User: The target is 4-carboxymuconolactone decarboxylase from Pseudomonadota.

Target sequence: MTDTSTDRRAAAMALLERLETGASERVDANLTDFDEDATEVILGFAFSDVVSRPGIDLKTREMLTVAMLASMGTASGQLDFHMRAALNTGVSRQEIVEIVYQVAVYAGVPAAMNAMSSAKKAFAERDG

Starting minibinder sequence: SRFSEEQLKKIDSLIIYVEGKQSGFFKENGITIEDLRQFAKRMEDNGASYEDVLFYIAEFLFIN

Predicted starting complex, target first:
């Protein structure tokens, strides 16, 4: 018996795995431990309902996500993850640098400096 | 609050759960449960949906 919540959950996990190999199992284990429906409810909204939509490809969506997280001043952990995810989906290092410049113009230099720090960590991990 | 009592309880429960799972990161960065509660409230005040707030908090689990 397959239901819509199972399909939505599976789609969310598949998309998260495209962002970073191994992330889907790690995140699902923690969310399921918290509440058996949490992966479907929480990641289903973000990934199955929104991010998987075909109007903008995944690479472009990750560029937008990096820009928004950098501009919001959220915890650097989420930005660190999405810098890696952007590279994994095909965003180039130069494209990330250009995004950081855009952040400086519209959100300020301190936000841009923090974003560059996260970008450098992602670049270093890929080089090593 | 625009969120129901049940929704607020779920948000708070997830904050506590995530802090426990990522306690090293939170300690290293000086982030407390109360900081997340205040941030979640600011998200709500700025028009974020219930699902947006949950997703923001759950994203701390993406940190390896």

Advisor: Every structure and change in binding described here is predicted, not measured.

User: What does E51L do to the binder?

Advisor: E51, on the binder's third helix, rests against target F45. With leucine there, predicted affinity decreases sharply. The variant has no reliable modelled placement on the target, so contacts cannot explain the drop.

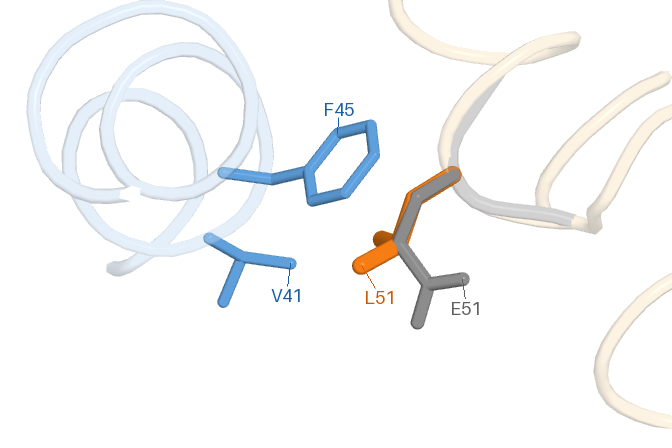
E51L is overlaid on the earlier design's pose near target V41 and F45, with the old side chain gray, the new one orange and target residues blue. The close-ups each come from a single predicted structure, whose polar contacts are dashed; only those that persist from model to model count as bonds in the text.

User: What about L54E, a turn along that helix?

Advisor: L54 lies against target I42. This variant ranks far worse than the start, and its pose is uncertain. A charged carboxylate is probably a poor partner for the hydrocarbon side chain of I42.

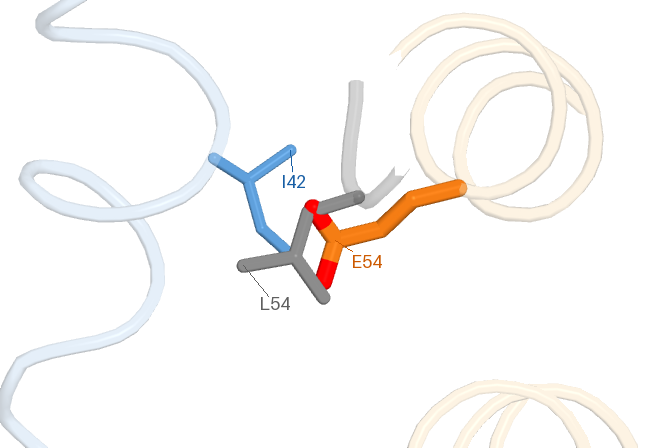
L54E is shown beside target I42.

User: How does F55W+Y56M fare?

Advisor: Binder F55 fits among target I42, L43, A46 and F47, while its neighbor Y56 only grazes target T74, A75 and Q78. Predicted affinity decreases greatly, and no dependable pose emerges. Tryptophan may be too bulky for that hydrophobic patch, but either swap could be responsible.

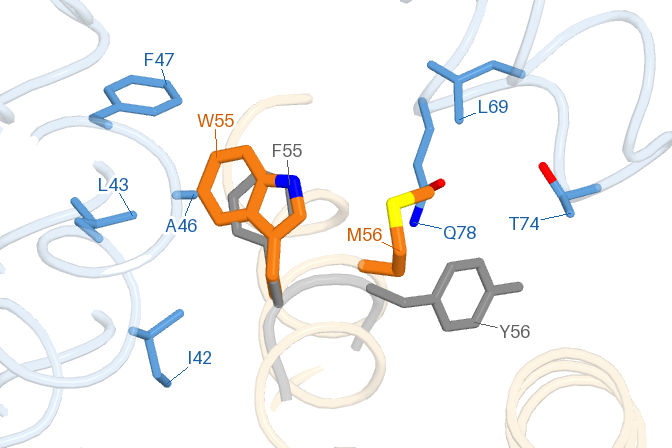
F55W+Y56M is shown with target I42, L43, A46, F47, T74 and Q78.

User: And D52S?

Advisor: D52, also on the third helix, just brushes target F45. The variant ranks far better and becomes the best design so far. Serine makes equally little contact, so the contacts do not explain the gain. One possibility is that removing a negative charge near a nonpolar surface lowers the cost of shedding water.

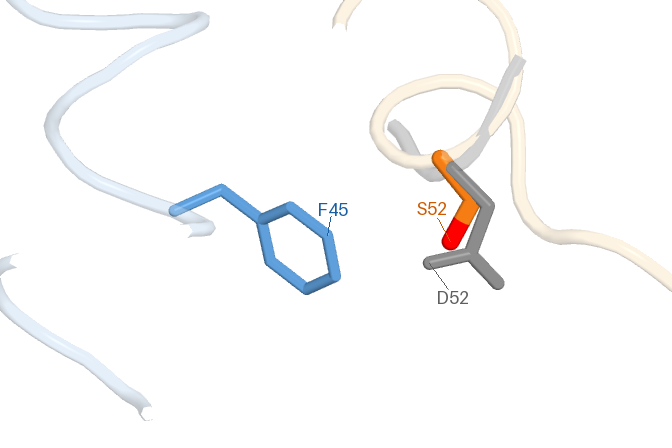
D52S is shown near target F45.

User: With S52 carried forward, what does L61Y do?

Advisor: L61, late in the third helix, sits against target N30 and L31. Tyrosine brings a large decrease in predicted affinity and leaves the binder's placement unresolved. Its long, rigid ring may not fit where leucine does.

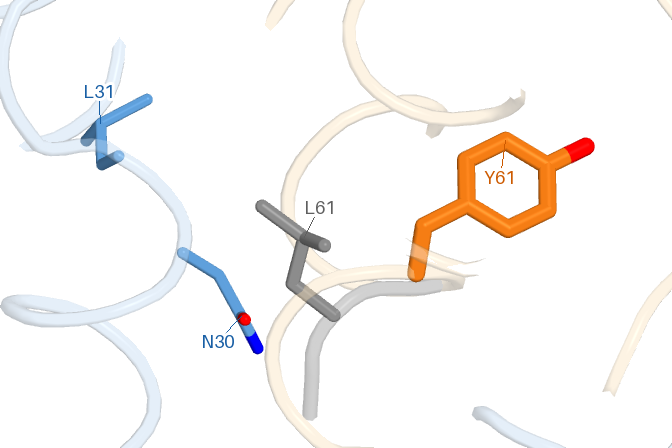
L61Y is shown with target N30 and L31.

User: What happens with Y17G+Y56L?

Advisor: Y17, on the first helix, contacts target N30, D33 and F34, hydrogen bonding to D33 and the N30 backbone. The backbone of binder Y56 bonds to target Q78. The pair ranks far worse than the best design so far.

G17 has no stable contact, and binder K10 loses target F34 and its salt bridge to D35. L56 keeps the backbone bond and touches target M72, while binder K21 and E59 gain polar links to target D33 and Q78, respectively. Glycine plausibly strips away packing and loosens the helix, though its effect is not isolated.

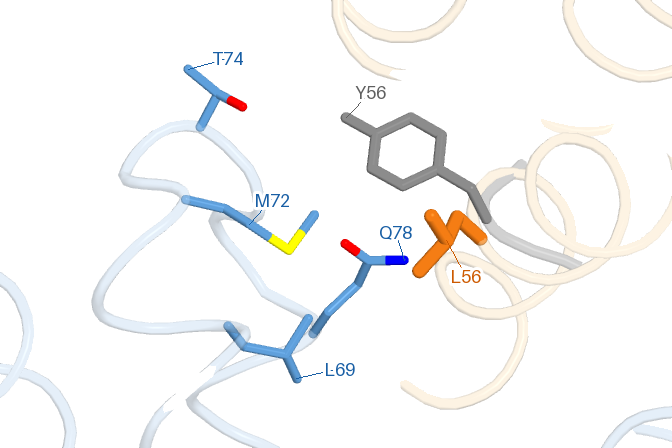
Y56L is shown with target L69, M72, T74 and Q78.

User: How about F39Q+F62V?

Advisor: F39, on the second helix, touches target M72 and T74. F62, on the third, nestles among target L16, V27, L43, F47 and F81, its backbone bonded to R26. Predicted affinity decreases steeply. Q39 retains only T74, and V62 keeps R26, V27 and F81 but loses the rest. Valine probably underfills this hydrophobic pocket, although both swaps could contribute.

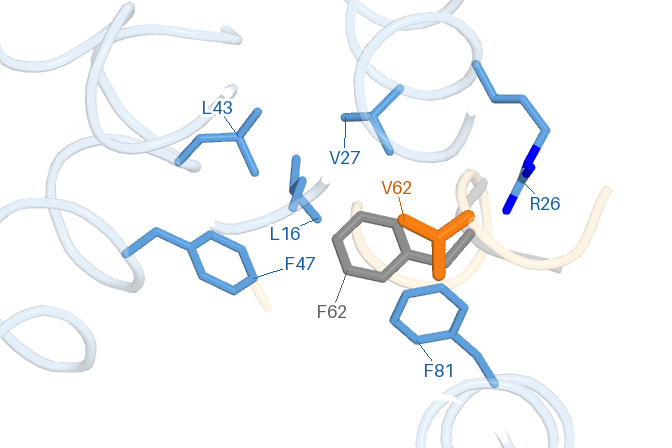
F62V is shown among target L16, R26, V27, L43, F47 and F81.

User: What does S52E change?

Advisor: S52 has only a glancing contact with target F45. Glutamate ranks worse, even though it packs against F45, and the backbone bond from binder Y56 to target Q78 disappears. With both acidic residues trailing serine, negative charge seems unwelcome here.

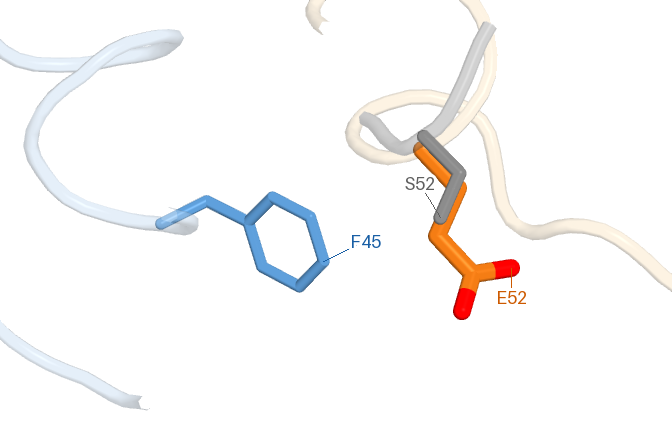
S52E is shown next to target F45.

User: And S52A+E59P?

Advisor: S52 skims target F45, while E59, on the same helix, leans on target Q78 and hydrogen bonds to H82. The variant ranks far worse and cannot be placed reliably. Proline lacks both the backbone hydrogen a helix needs and a polar side chain for H82, making it a likely but unproven cause.

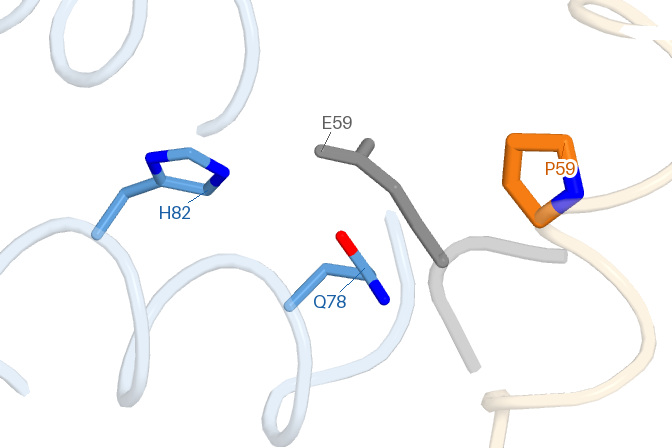
E59P is shown with target Q78 and H82.

User: What about S52A+N64W?

Advisor: S52 is at the edge of target F45, and N64, in the binder's terminal loop, scarcely reaches target E20, R26 and R84. Predicted affinity decreases. A52 now packs against F45 and binder Y56 against target Q78, but W64 remains peripheral. The large ring apparently finds no pocket, though the loss cannot be assigned to either swap.

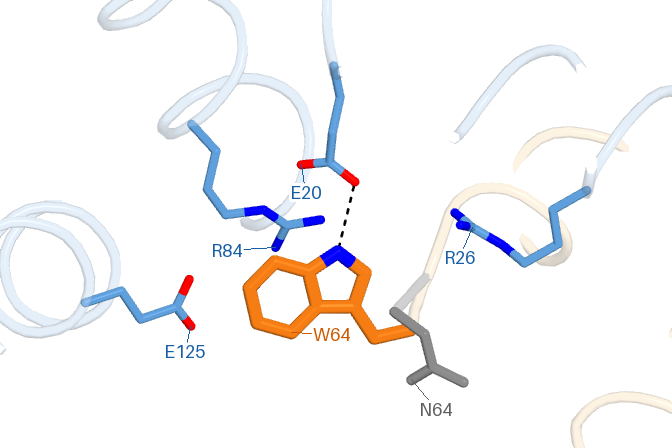
N64W is shown near target E20, R26, R84 and E125.

User: How does L61I compare?

Advisor: L61 contacts target N30 and L31, and its isomer ranks worse. I61 keeps both and adds target V27, and hydrogen bonds appear from binder K21 to target N30 and from the binder's I63 backbone to target R84. These gains do not explain the result. Since tyrosine also loses, leucine's shape or its strong preference for helices may matter.

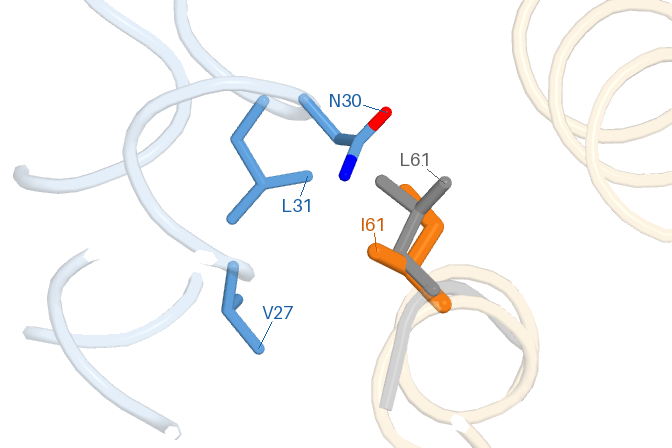
L61I is shown with target V27, N30 and L31.

User: What does L54F do?

Advisor: L54's partner is target I42. Predicted affinity decreases by a wide margin. F54 reaches target F34 as well as I42, but binder A58 loses its own contact with I42. The ring may wedge the surfaces apart. Together with L54E, this suggests a need for a medium-sized nonpolar side chain.

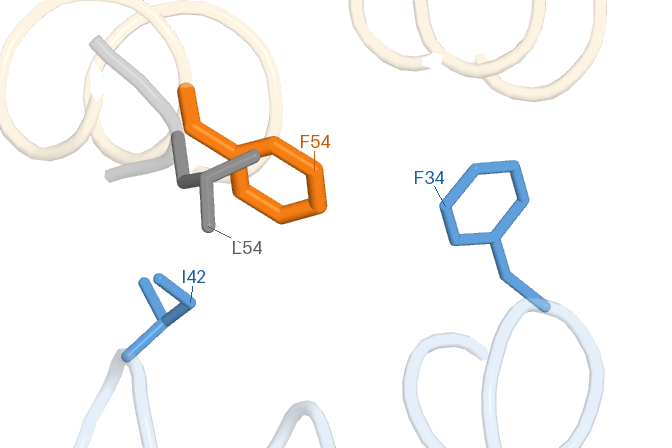
L54F is shown with target F34 and I42.

User: And A58V, one turn further on?

Advisor: A58 also faces target I42. The variant ranks far worse, although V58 adds target L31, binder Y56 gains target T74 and Q78, and binder F60 gains target A75. Valine is bulkier and less suited to helices than alanine, so it may disturb a close fit.

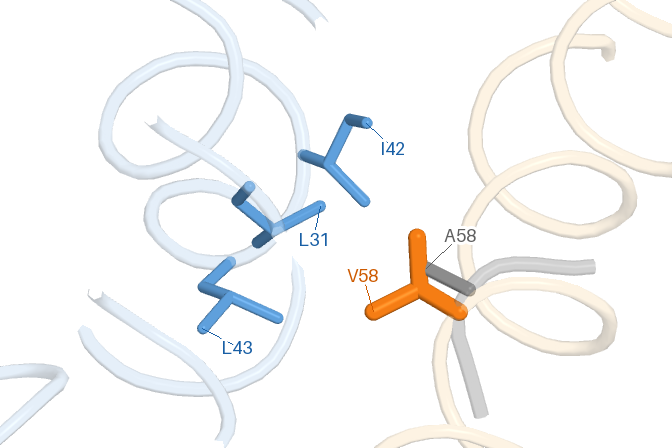
A58V is shown with target L31, I42 and L43.

User: What happens with Y17H+F39Q?

Advisor: Y17 lies across target N30, D33 and F34, hydrogen bonding to N30 and D33, and F39 meets target M72 and T74. Predicted affinity increases, so both swaps join S52 in the best design so far.

H17 keeps the bond to the N30 backbone and packs against D33 and F34. Q39 gives up M72 but touches and hydrogen bonds to T74. Binder K21 gains a salt bridge to target D33, and binder Y56 settles against target T74 and A75. Polar side chains may suit these partly polar patches, but neither swap can take sole credit.

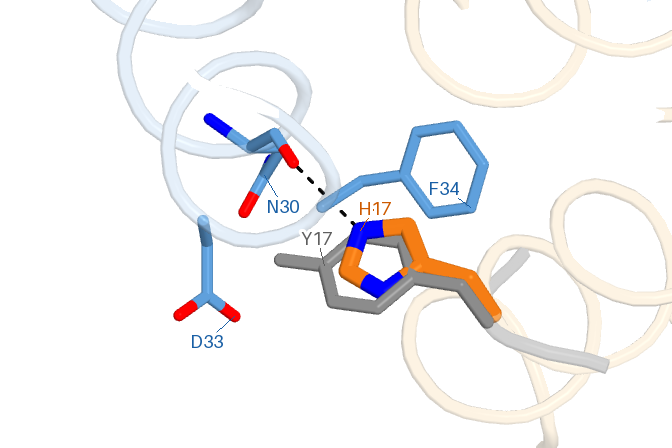
Y17H is shown with target N30, D33 and F34.

User: On that design, what does N64Q do?

Advisor: N64 makes only faint contact with target R26. Predicted affinity is essentially unchanged, and asparagine stays. Q64 packs against R26, while the backbone of binder I63 loses its bond to target R84, so the effects may cancel.

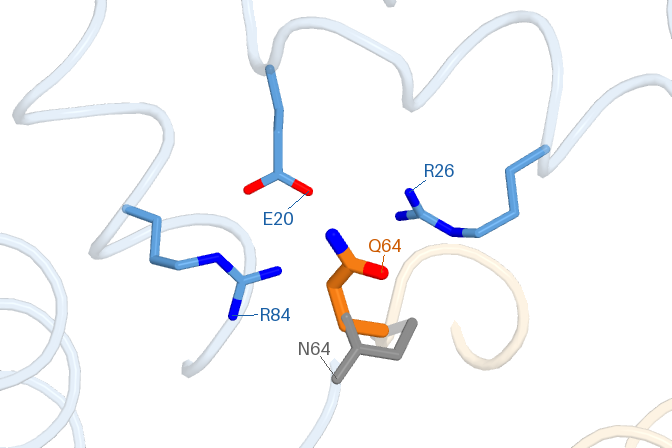
N64Q is shown near target E20, R26 and R84.

User: How about Y56I?

Advisor: Y56 now spreads over target M72, T74, A75 and Q78, hydrogen bonding to the T74 backbone and, through its own backbone, to Q78. Isoleucine ranks worse. Only the bond to Q78 survives at this position, binder Q39 stops packing against T74, and binder F55 and A58 lose target I42. The shorter side chain probably cannot replace the reach of tyrosine's ring and hydroxyl.

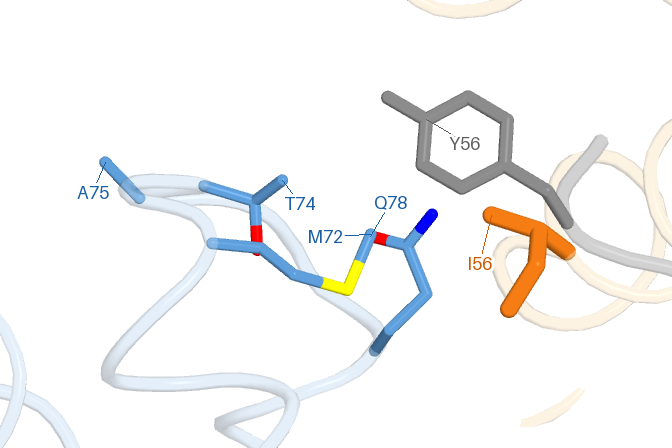
Y56I is shown with target M72, T74, A75 and Q78.

User: What does E51L do in this background?

Advisor: E51 still rests on target F45. This time predicted affinity increases, and the swap is kept. L51 touches the same ring, a reasonable partner for a nonpolar side chain. Yet the identical swap ranks far worse in the starting design, so its benefit appears to depend on the intervening swaps. The contacts do not reveal which of them matters.

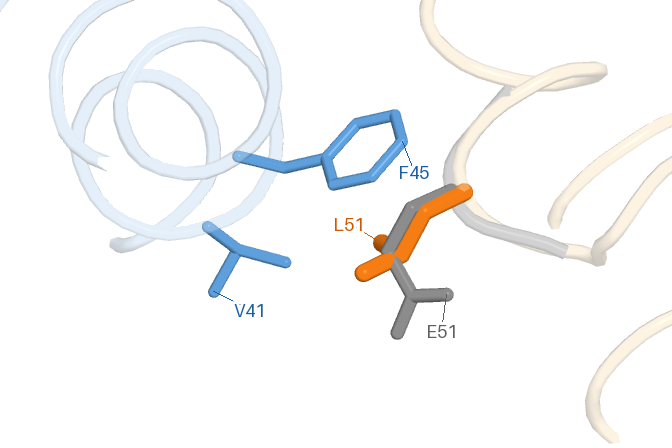
E51L is shown with target V41 and F45.

User: And F62Y?

Advisor: F62 occupies the pocket of target L16, V27, L43, F47 and F81, with a backbone bond to R26. The variant ranks far worse than the best design so far. Y62 keeps those contacts and adds target A23, and binder H17 gains a bond to target D33, but binder Y56 loses its packing against target M72, T74 and A75. Burying a hydroxyl in this oily pocket is probably costly and may shift the helix.

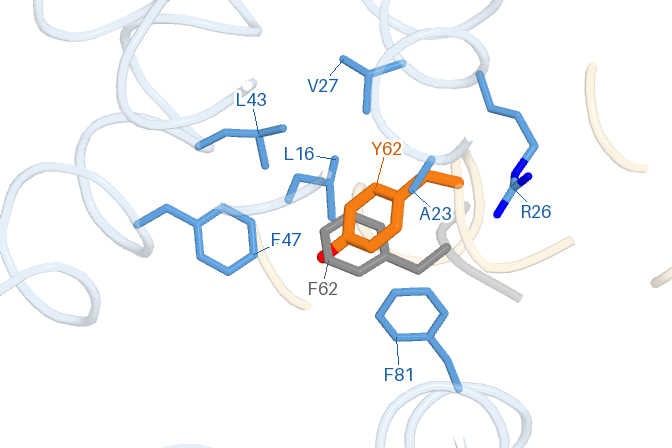
F62Y is shown among target L16, A23, R26, V27, L43, F47 and F81.

User: Which design ranks best overall?

Advisor: The design carrying Y17H+F39Q+E51L+D52S ranks far better than the start, and its interface is predicted with confidence.

Final sequence: SRFSEEQLKKIDSLIIHVEGKQSGFFKENGITIEDLRQQAKRMEDNGASYLSVLFYIAEFLFIN

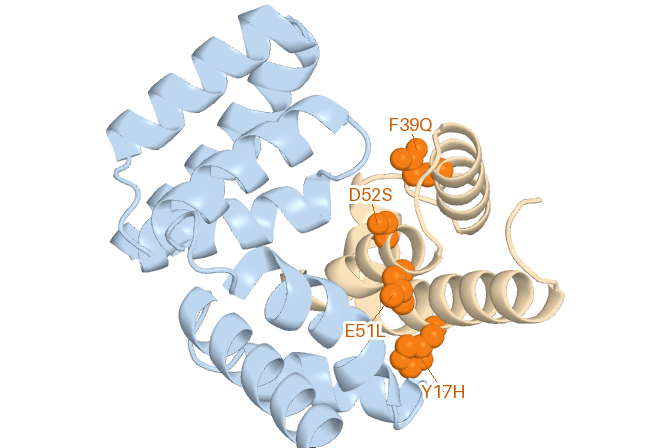
The final complex is shown with the target pale blue, the binder pale orange and the side chains that differ from the start as orange spheres.

User: What does this target want from a binder?

Advisor: The predictions favor a closely fitted hydrophobic face on the binder's third helix. Its F62 fills the pocket around target V27, F47 and F81, and its F55 covers target I42, L43, A46 and F47. Leucine at 54 and a small alanine at 58 suit target I42, while leucine at 61 suits target N30 and L31. Near target F45, they favor a small, neutral serine at 52 and, with the other retained swaps present, leucine at 51.

Around that core, the favored design uses side chains that can hydrogen bond. Binder Y56 and Q39 meet the target's T74 loop, E59 reaches target H82, and H17 bonds to target N30. Binder K10 and K21 pair with the target's acidic D35 and D33.

The predictions disfavor acidic residues at 52 and 54, extra bulk at 54 and 58, isoleucine at 56 or 61, and tyrosine at 61 or 62. Paired swaps also cast doubt on glycine at 17, tryptophan at 55, proline at 59 and valine at 62. Several variants gain contacts yet rank worse, so matching each site's size and polarity appears to matter more than touching more of the target.